# Antibody Fv designs against an Aspergillus clavatus carrier domain

The target was the carrier domain of a polyketide synthase-nonribosomal peptide synthetase from Aspergillus clavatus.

Target sequence: TDESPSMAKMRDVWATVIPQEVLAHFELGPASNFFQVGGDSMLLVRLQTEINKVFGTSISLFQLFDASSLTGMVSLIDHSE

Starting Fv, numbered sequentially along each chain: VH: QVQLQESGPGLVKPSETLSLTCTVSGFSISNSNLHWVRQAPGKGLEWLGVIRRDGNTFYNTPFTSRLTISVDTSKNQFSLKLSSVTAADTAVYYCARKDLGSLSHWGQGTLVTVSS VL: EIVLTQSPDFQSVTPKEKVTITCRASQSVLEFFHWYQQKPDQSPKLLIKHATELVSGIPSRFSGSGSGTDFTLTINSLEAEDAATYYCQQVDYSHDTFGQGTKLEIK

Predicted complex (target, then binder):
């Protein structure tokens, strides 16, 4: 597959935050939405921390809330350089 | 300048469909979370629903069977259709853009009266 | 679904006084919480976003505080132009909720 490095890293970051019970039954793809795969507002705070750590960014919680799909969050990373 | 403007008929007969359009400018409609809110005369704000930037729609519970929100990116418009209206649907209807979690930009509102 | 209950429903106030409006959520919420002002025959205007952040262009006499279930809008020295209805709002991914509104009138 020709998945971008940012997409692969983002999927791995999501996997550290989403409950393992969900991941046992669901494979994350580009269209997956954080709030539809077991995420919630509290987990979004944890996700923000991990994203900014892994990617060296300062993406706000509210940006992630607005663009809450896997692809959407990758877009935030690619445009924040 | 971010701008939103509601348009549509001001009078709708009972049992018919209320149809409104919001024309936008100053932002990318396809990357925006777009809302409809209404306010009956003398009453508070009532959230109707959203079309999110990923295309998913969500409607307030009382409206799930009657409400449709859609977007036409080629015209920079998004629309509301509310079927089977009654006098209780008489209200000012607002379109609004949510930015970073808050409804930061609102249209001026358009009054729709449901009457024979 | 979260219910937001504002207090008071109505208040008649004297200019220069401090005004406090409260909003209580039926469940704990994060800072996805906002305050709006609406003057007669006008669209709502965002005042405070994210519970405590004053929106650019809004006078500094307005402030927001609170977290969890209890949120407060404060107007430190009321001015005549502040006569309006004030709404709190909670935002979730799939649902927004408004409080019922608090109408402030100037004496």
């Amino acid at each position: 597959t020709d998945e971008s490095p940012s997409m692969a890293k983002m999927r791995d970051v999501w996997a550290t935050v989403i409950p393992q019970e969900v991941l046992a039954h669901f494979e994350l793809g580009p269209a997956s939405n954080f709030f539809q795969v077991g995420g919630d507002s509290m987990l979004l705070v944890r996700l923000q921390t991990e994203i900014n750590k892994v990617f060296g960014t300062s993406i706000s919680l509210f940006q992630l809330f607005d663009a809450s799909s896997l692809t959407g969050m990758v877009s935030l990373i690619d445009h924040s350089e | 300048q971010v701008q939103l403007q509601e348009s549509g008929p001001g009078l709708v007969k009972p049992s018919e469909t209320l149809s409104l359009t919001c024309t936008v400018s100053g932002f990318s409609i396809s990357n925006s979370n777009l809302h409809w809110v209404r306010q009956a005369p003398g009453k508070g704000l009532e959230w109707l629903g959203v079309i999110r930037r990923d295309g998913n729609t969500f409607y307030n519970t009382p409206f799930t069977s009657r409400l449709t929100i859609s977007v036409d990116t080629s015209k920079n418009q998004f629309s509301l259709k509310l079927s089977s209206v009654t006098a209780a649907d008489t209200a000012v209807y607002y379109c609004a853009r949510k930015d970073l979690g808050s409804l930061s930009h609102w249209g001026q509102g358009t009054l729709v009266t449901v009457s024979s | 679904e979260i219910v937001l209950t504002q207090s008071p429903d109505f208040q008649s106030v004297t200019p220069k006084e401090k005004v406090t409006i409260t909003c209580r959520a039926s469940q704990s919420v994060l800072e996805f919480f906002h305050w709006y002002q609406q003057k007669p025959d006008q669209s709502p205007k965002l005042l405070i976003k994210h519970a405590t952040e004053l929106v650019s262009g809004i006078p500094s006499r307005f402030s927001g505080s609170g977290s969890g279930t209890d949120f407060t809008l404060t107007i430190n020295s009321l001015e005549a132009e502040d006569a309006a209805t004030y709404y709190c709002q909670q935002v979730d991914y799939s649902h927004d909720t408004f409080g019922q509104g608090t109408k402030l009138e100037i004496k």

All structures and effects on binding were computed predictions, not measurements.

1. The first mutant combined heavy G101→A with light A51→G. The glycine's backbone had hydrogen-bonded to target D66, while light A51 had no steady contact. The pair was predicted to boost binding greatly and became the parent. Heavy A101 kept the backbone bond and added packing on target F65. Its methyl group plausibly filled a small hydrophobic gap, although neither edit was tested alone.

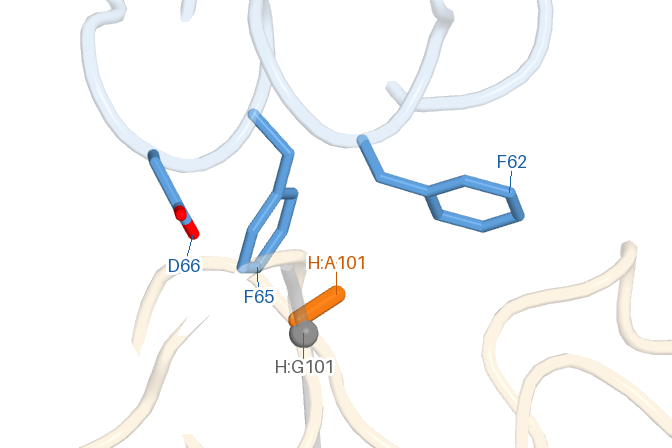
Heavy G101→A beside target F62, F65 and D66, with the old side chain gray, the new one orange and target residues blue. The close-ups each come from a single predicted structure, whose polar contacts are dashed; the text follows the consensus of the predictions, so the two can differ.

2. Heavy L100→V came with light Y93→N. The leucine had packed against target F62 and Q63 and bonded to D66 through its backbone; the tyrosine had lain against target N33 and F35, hydrogen-bonding to the former. This mutant came out far behind in the prediction. It could not be placed reliably on the target, perhaps because both shorter side chains gave up packing surface.

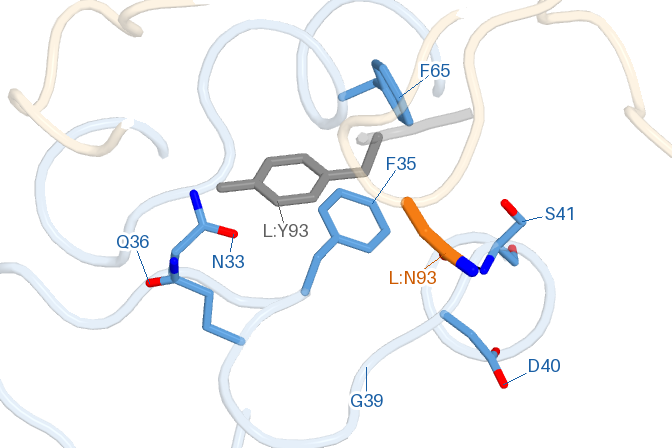
Light Y93→N near target N33, F35, Q36 and F65.

3. Light E31→L and F32→V altered neighbors that had both touched target F62, with the phenylalanine also covering target L61 and F65. The result was computed to be highly unfavorable. Light L31 reached target S41, L61 and F65, while light V32 kept only F62 and F65. The added leucine contacts apparently could not replace a broad aromatic ring on this hydrophobic patch.

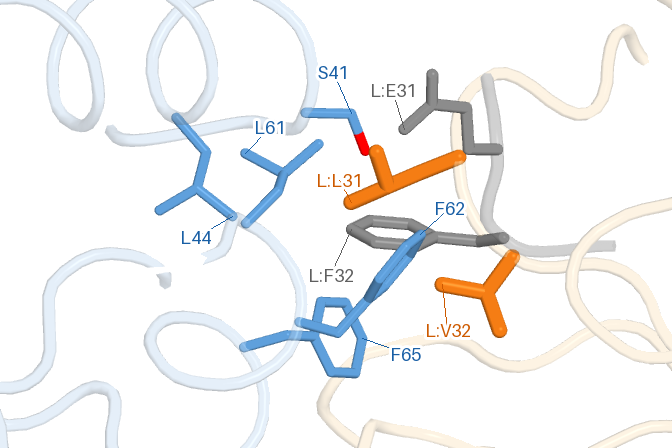
Light F32→V and E31→L with target S41, L44, L61, F62 and F65.

4. Heavy R52→T was paired with light L30→W. The arginine had hydrogen-bonded to target S68 and the F65 backbone, and the leucine had rested on target S41 and M42. The edits were expected to hurt badly, and no dependable binding arrangement emerged. Threonine was probably too short for the arginine's bonds, and tryptophan may have crowded its site.

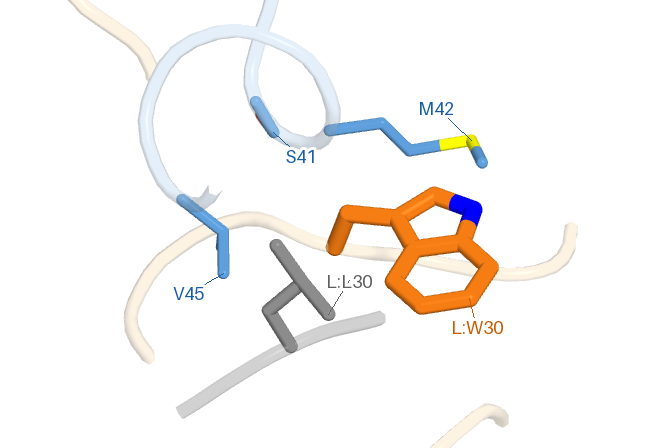
Light L30→W beside target S41, M42 and V45.

5. Heavy N56→S and A101→W replaced an asparagine bonded to target Q36 and the alanine contacting target F65 and D66. By the score, the mutant was far inferior to the parent. Its placement was uncertain, but an indole ring seemed unlikely to fit where a methyl group had sat.

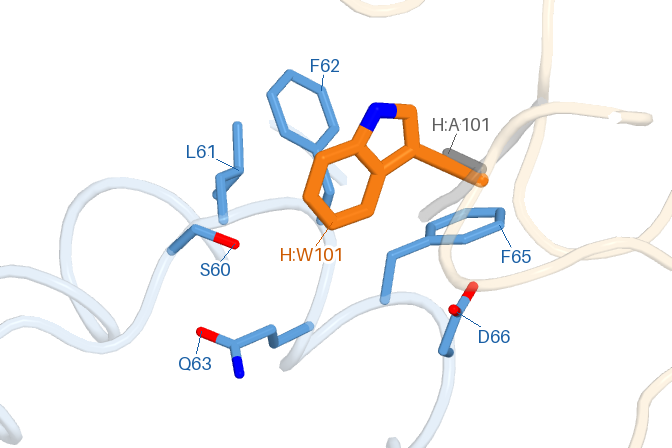
Heavy A101→W laid onto the parent's pose, near target F62, Q63, F65 and D66.

6. Heavy A101→V and light F32→V changed two residues that had shared the packing on target F65. Together they were predicted to diminish binding sharply. No trustworthy contacts could be read from the model. Branched valine may have been too bulky at the heavy position and too small at the light one.

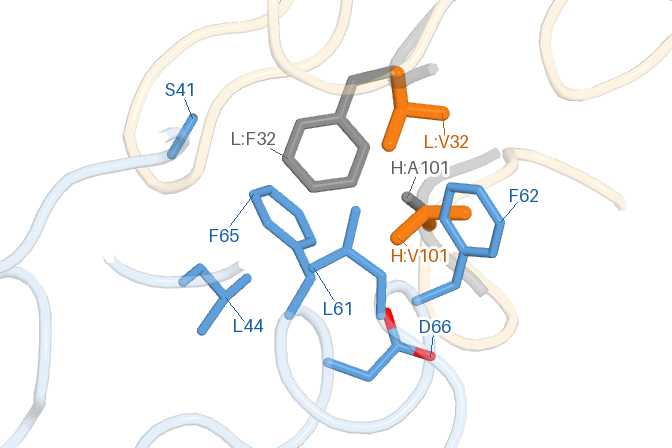
Light F32→V and heavy A101→V laid onto the parent's pose, with target L61, F62, F65 and D66.

7. Light E31→A and Y93→P replaced the glutamate against target F62 and the tyrosine against target N33 and F35. The prediction put this mutant far behind. Alanine still touched F62, and proline met target F35 and F65 but neither packed against N33 nor bonded to it. That loss, or proline's constraint on the loop, was a likely cause.

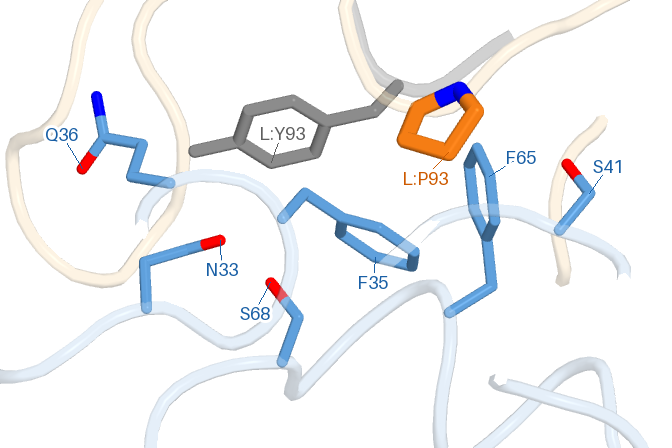
Light Y93→P with target N33, F35, Q36 and F65.

8. Heavy N33→Q accompanied light H50→N. The asparagine had hydrogen-bonded to the backbone of target D66, and the histidine had leaned on target F62. The combination was computed to be strongly unfavorable and gave no convincing docked structure. Glutamine's extra length may have misplaced its amide, while the light edit removed a ring suited to aromatic packing.

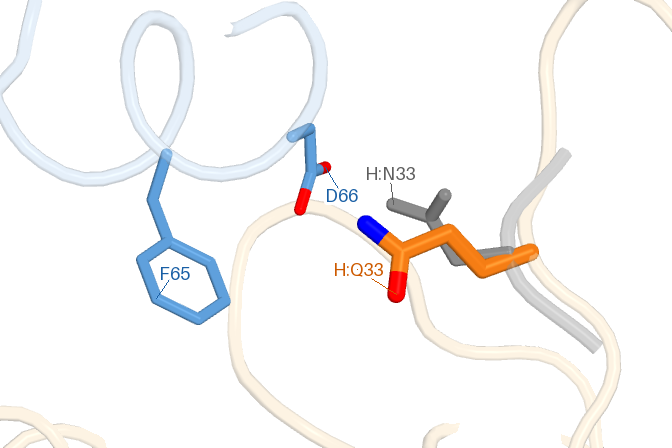
Heavy N33→Q laid onto the parent's pose, beside target F65 and D66.

9. Heavy N33→Y and light Y93→H changed the hydrogen-bond partners of the target's D66 backbone and N33, respectively. They were expected to hurt severely. With the complex too uncertain to inspect, contacts offered no explanation, though histidine would have had less reach than the tyrosine it replaced.

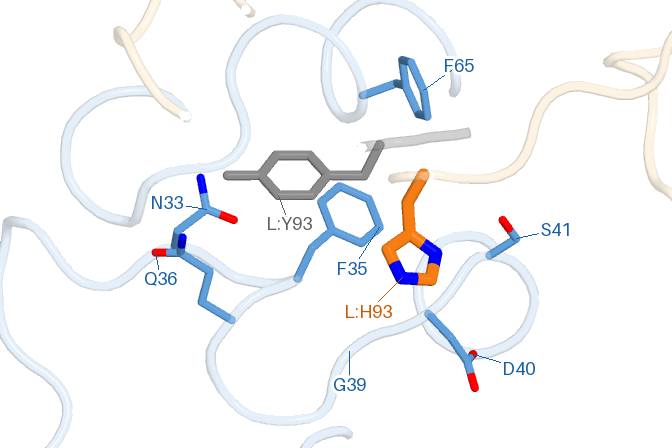
Light Y93→H near target N33, F35, Q36 and F65.

10. Heavy K98→Q was combined with light E31→A. The lysine had only grazed target F65, and the glutamate had packed against target F62. This mutant came out ahead in the prediction and became the new parent. Heavy Q98 hydrogen-bonded to target D66 and light A31 retained F62, although heavy R52 lost its bond to target S68. The new bond, the removal of charge beside hydrophobic residues, or both may have helped. The result also pointed to proline as the likelier problem in mutant 7.

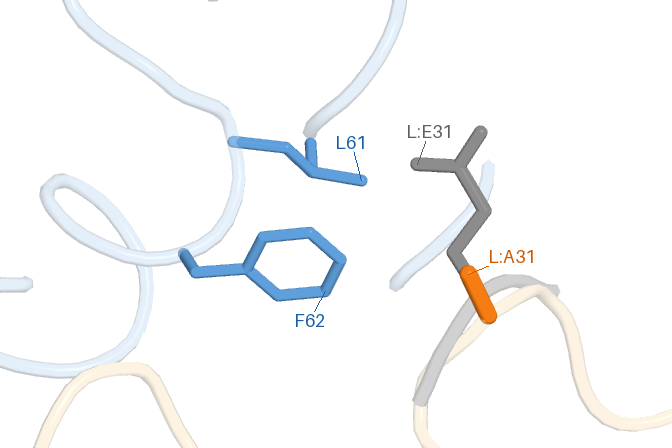
Light E31→A beside target L61 and F62.

11. Heavy N33→Y and light L30→N edited the asparagine bonded to the target D66 backbone and the leucine on target S41 and M42. A large drop in binding was predicted. Tyrosine kept the backbone bond and added packing on D66, but light N30 merely brushed target S41, M42 and V45, and heavy D54 lost its bond to target N33. Weaker nonpolar packing or a shift around the bulky tyrosine could have been responsible.

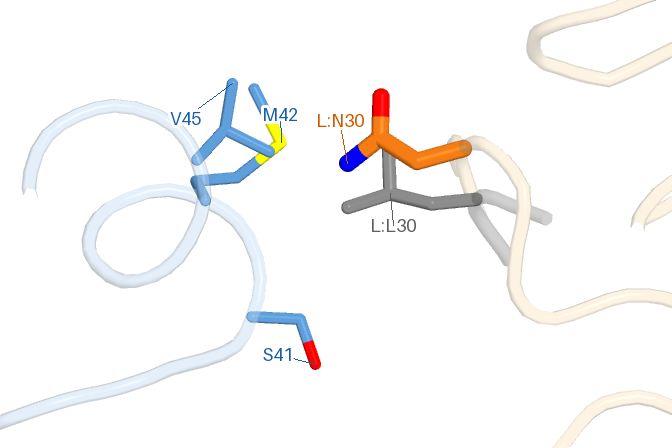
Light L30→N with target S41, M42 and V45.

12. Heavy D54→T and light L30→D replaced the aspartate bonded to target N33 and, again, the leucine on target S41 and M42. The mutant was much inferior by the score. Threonine only skimmed target S69, light D30 made no lasting contact, and heavy R52 lost its bond to the target F65 backbone. A charged group probably suited the methionine's surroundings poorly, compounding the missing hydrogen bonds.

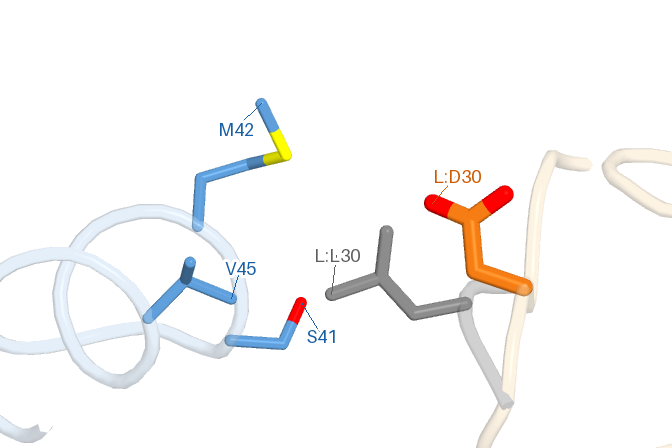
Light L30→D with target S41, M42 and V45.

13. Heavy R53→V and light H50→L changed residues that had rested on target A67 and F62, respectively. The pair was computed to be very unfavorable. Leucine held F62, but valine left A67 and scarcely reached target D66. Heavy Q98 gained packing on target F65, while light L30 lost target S41 and light A31 lost F62. Valine seemed too short, and the light chain may have settled less snugly.

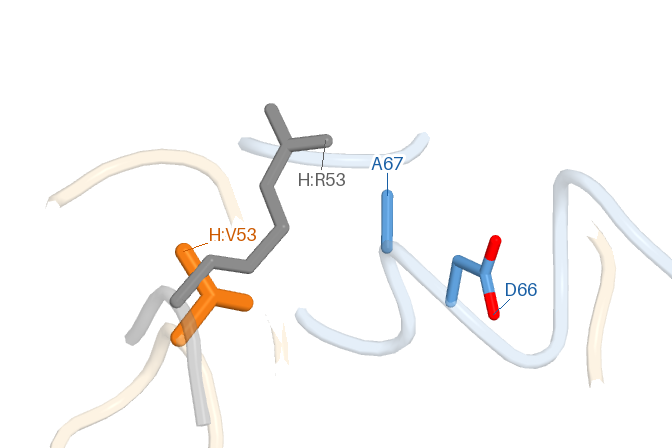
Heavy R53→V beside target D66 and A67.

14. Heavy F58→P came with light F32→W. The heavy phenylalanine had made glancing contact with target Q36; the light one had covered target L61, F62 and F65. In the prediction, the mutant fell far behind the parent. Proline had no stable contact, and tryptophan kept L61 and F65 but traded F62 for target S41 and L44. Light Y93 also lost its packing on target Q36. The larger ring may have shifted the interface, or proline may have distorted the heavy backbone.

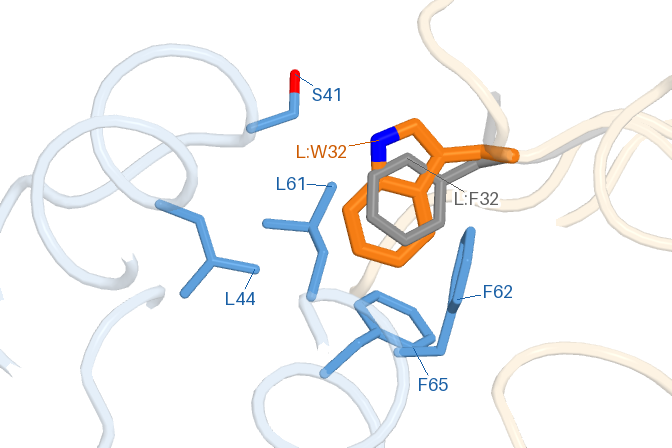
Light F32→W among target S41, L44, L61, F62 and F65.

15. Heavy R53→M and D54→Q replaced the arginine on target A67 and the aspartate bonded to target N33. The mutant was about level by the score, so the parent was retained. Methionine preserved the A67 packing. Glutamine kept the N33 bond, added one to the target A31 backbone and touched target S69, while heavy N56 lost its bond to target Q36. Gains and losses seemed to cancel, suggesting that reach mattered more than charge at these positions.

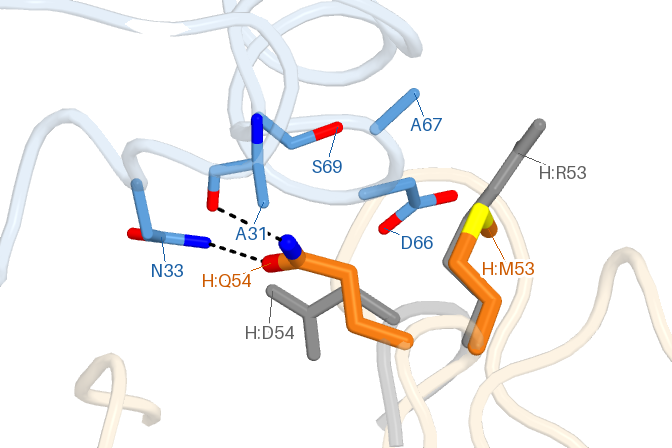
Heavy D54→Q and R53→M with target A31, N33, A67 and S69.

16. Heavy R52→Y and A101→S changed the arginine bonded to the target F65 backbone and the alanine that by then touched target F62, F65 and D66. The edits were expected to hurt greatly. Tyrosine hardly met F65, and serine kept only the F65 packing. Heavy N33 gained a hydrogen bond and heavy R53 a salt bridge to target D66, but heavy Q98 lost its bond there. Light L30 and Y93 also lost target M42 and Q36, respectively. The new polar contacts apparently did not make up for the lost bonds and packing.

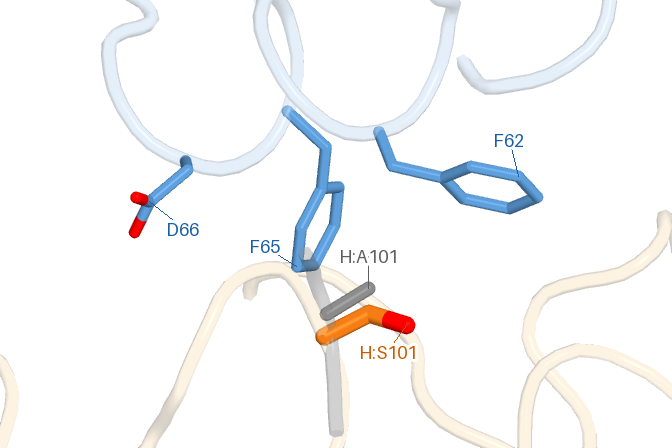
Heavy A101→S beside target F62, F65 and D66.

The best design was mutant 10, carrying heavy K98→Q and G101→A with light E31→A and A51→G. It came out far ahead of the start in the prediction, with a confidently modelled interface.

Final sequence: VH: QVQLQESGPGLVKPSETLSLTCTVSGFSISNSNLHWVRQAPGKGLEWLGVIRRDGNTFYNTPFTSRLTISVDTSKNQFSLKLSSVTAADTAVYYCARQDLASLSHWGQGTLVTVSS VL: EIVLTQSPDFQSVTPKEKVTITCRASQSVLAFFHWYQQKPDQSPKLLIKHGTELVSGIPSRFSGSGSGTDFTLTINSLEAEDAATYYCQQVDYSHDTFGQGTKLEIK

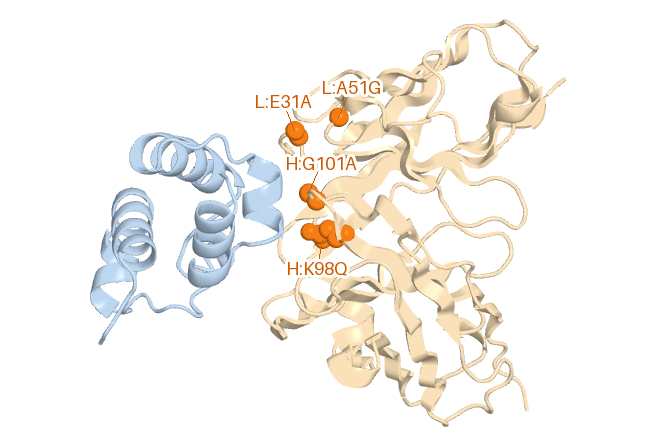
The whole final complex, with the target pale blue, the binder pale orange and side chains that differ from the start as orange spheres.

Overall, the predictions favored close, largely nonpolar packing over target L61, F62 and F65. Light F32 spanned all three, supported by light A31, H50 and V91, heavy L100 and a small alanine at heavy 101. Beside this patch, target D66 took hydrogen bonds from heavy N33, heavy Q98 and the backbone of heavy 100 and 101, while heavy R52 reached the target F65 backbone. At the edges, the favored designs placed light L30 on target S41 and M42, light Y93 on target N33 and F35, a long side chain at heavy 53 on target A67, and aspartate or glutamine at heavy 54 within bonding reach of target N33.

Because edits came in pairs, blame for any single one remained an inference. The predictions nonetheless argued against anything larger than alanine at heavy 101, polar or very bulky residues at light 30, larger residues at heavy 33, and the replacements tried for heavy R52 and the rings of light F32, H50 and Y93.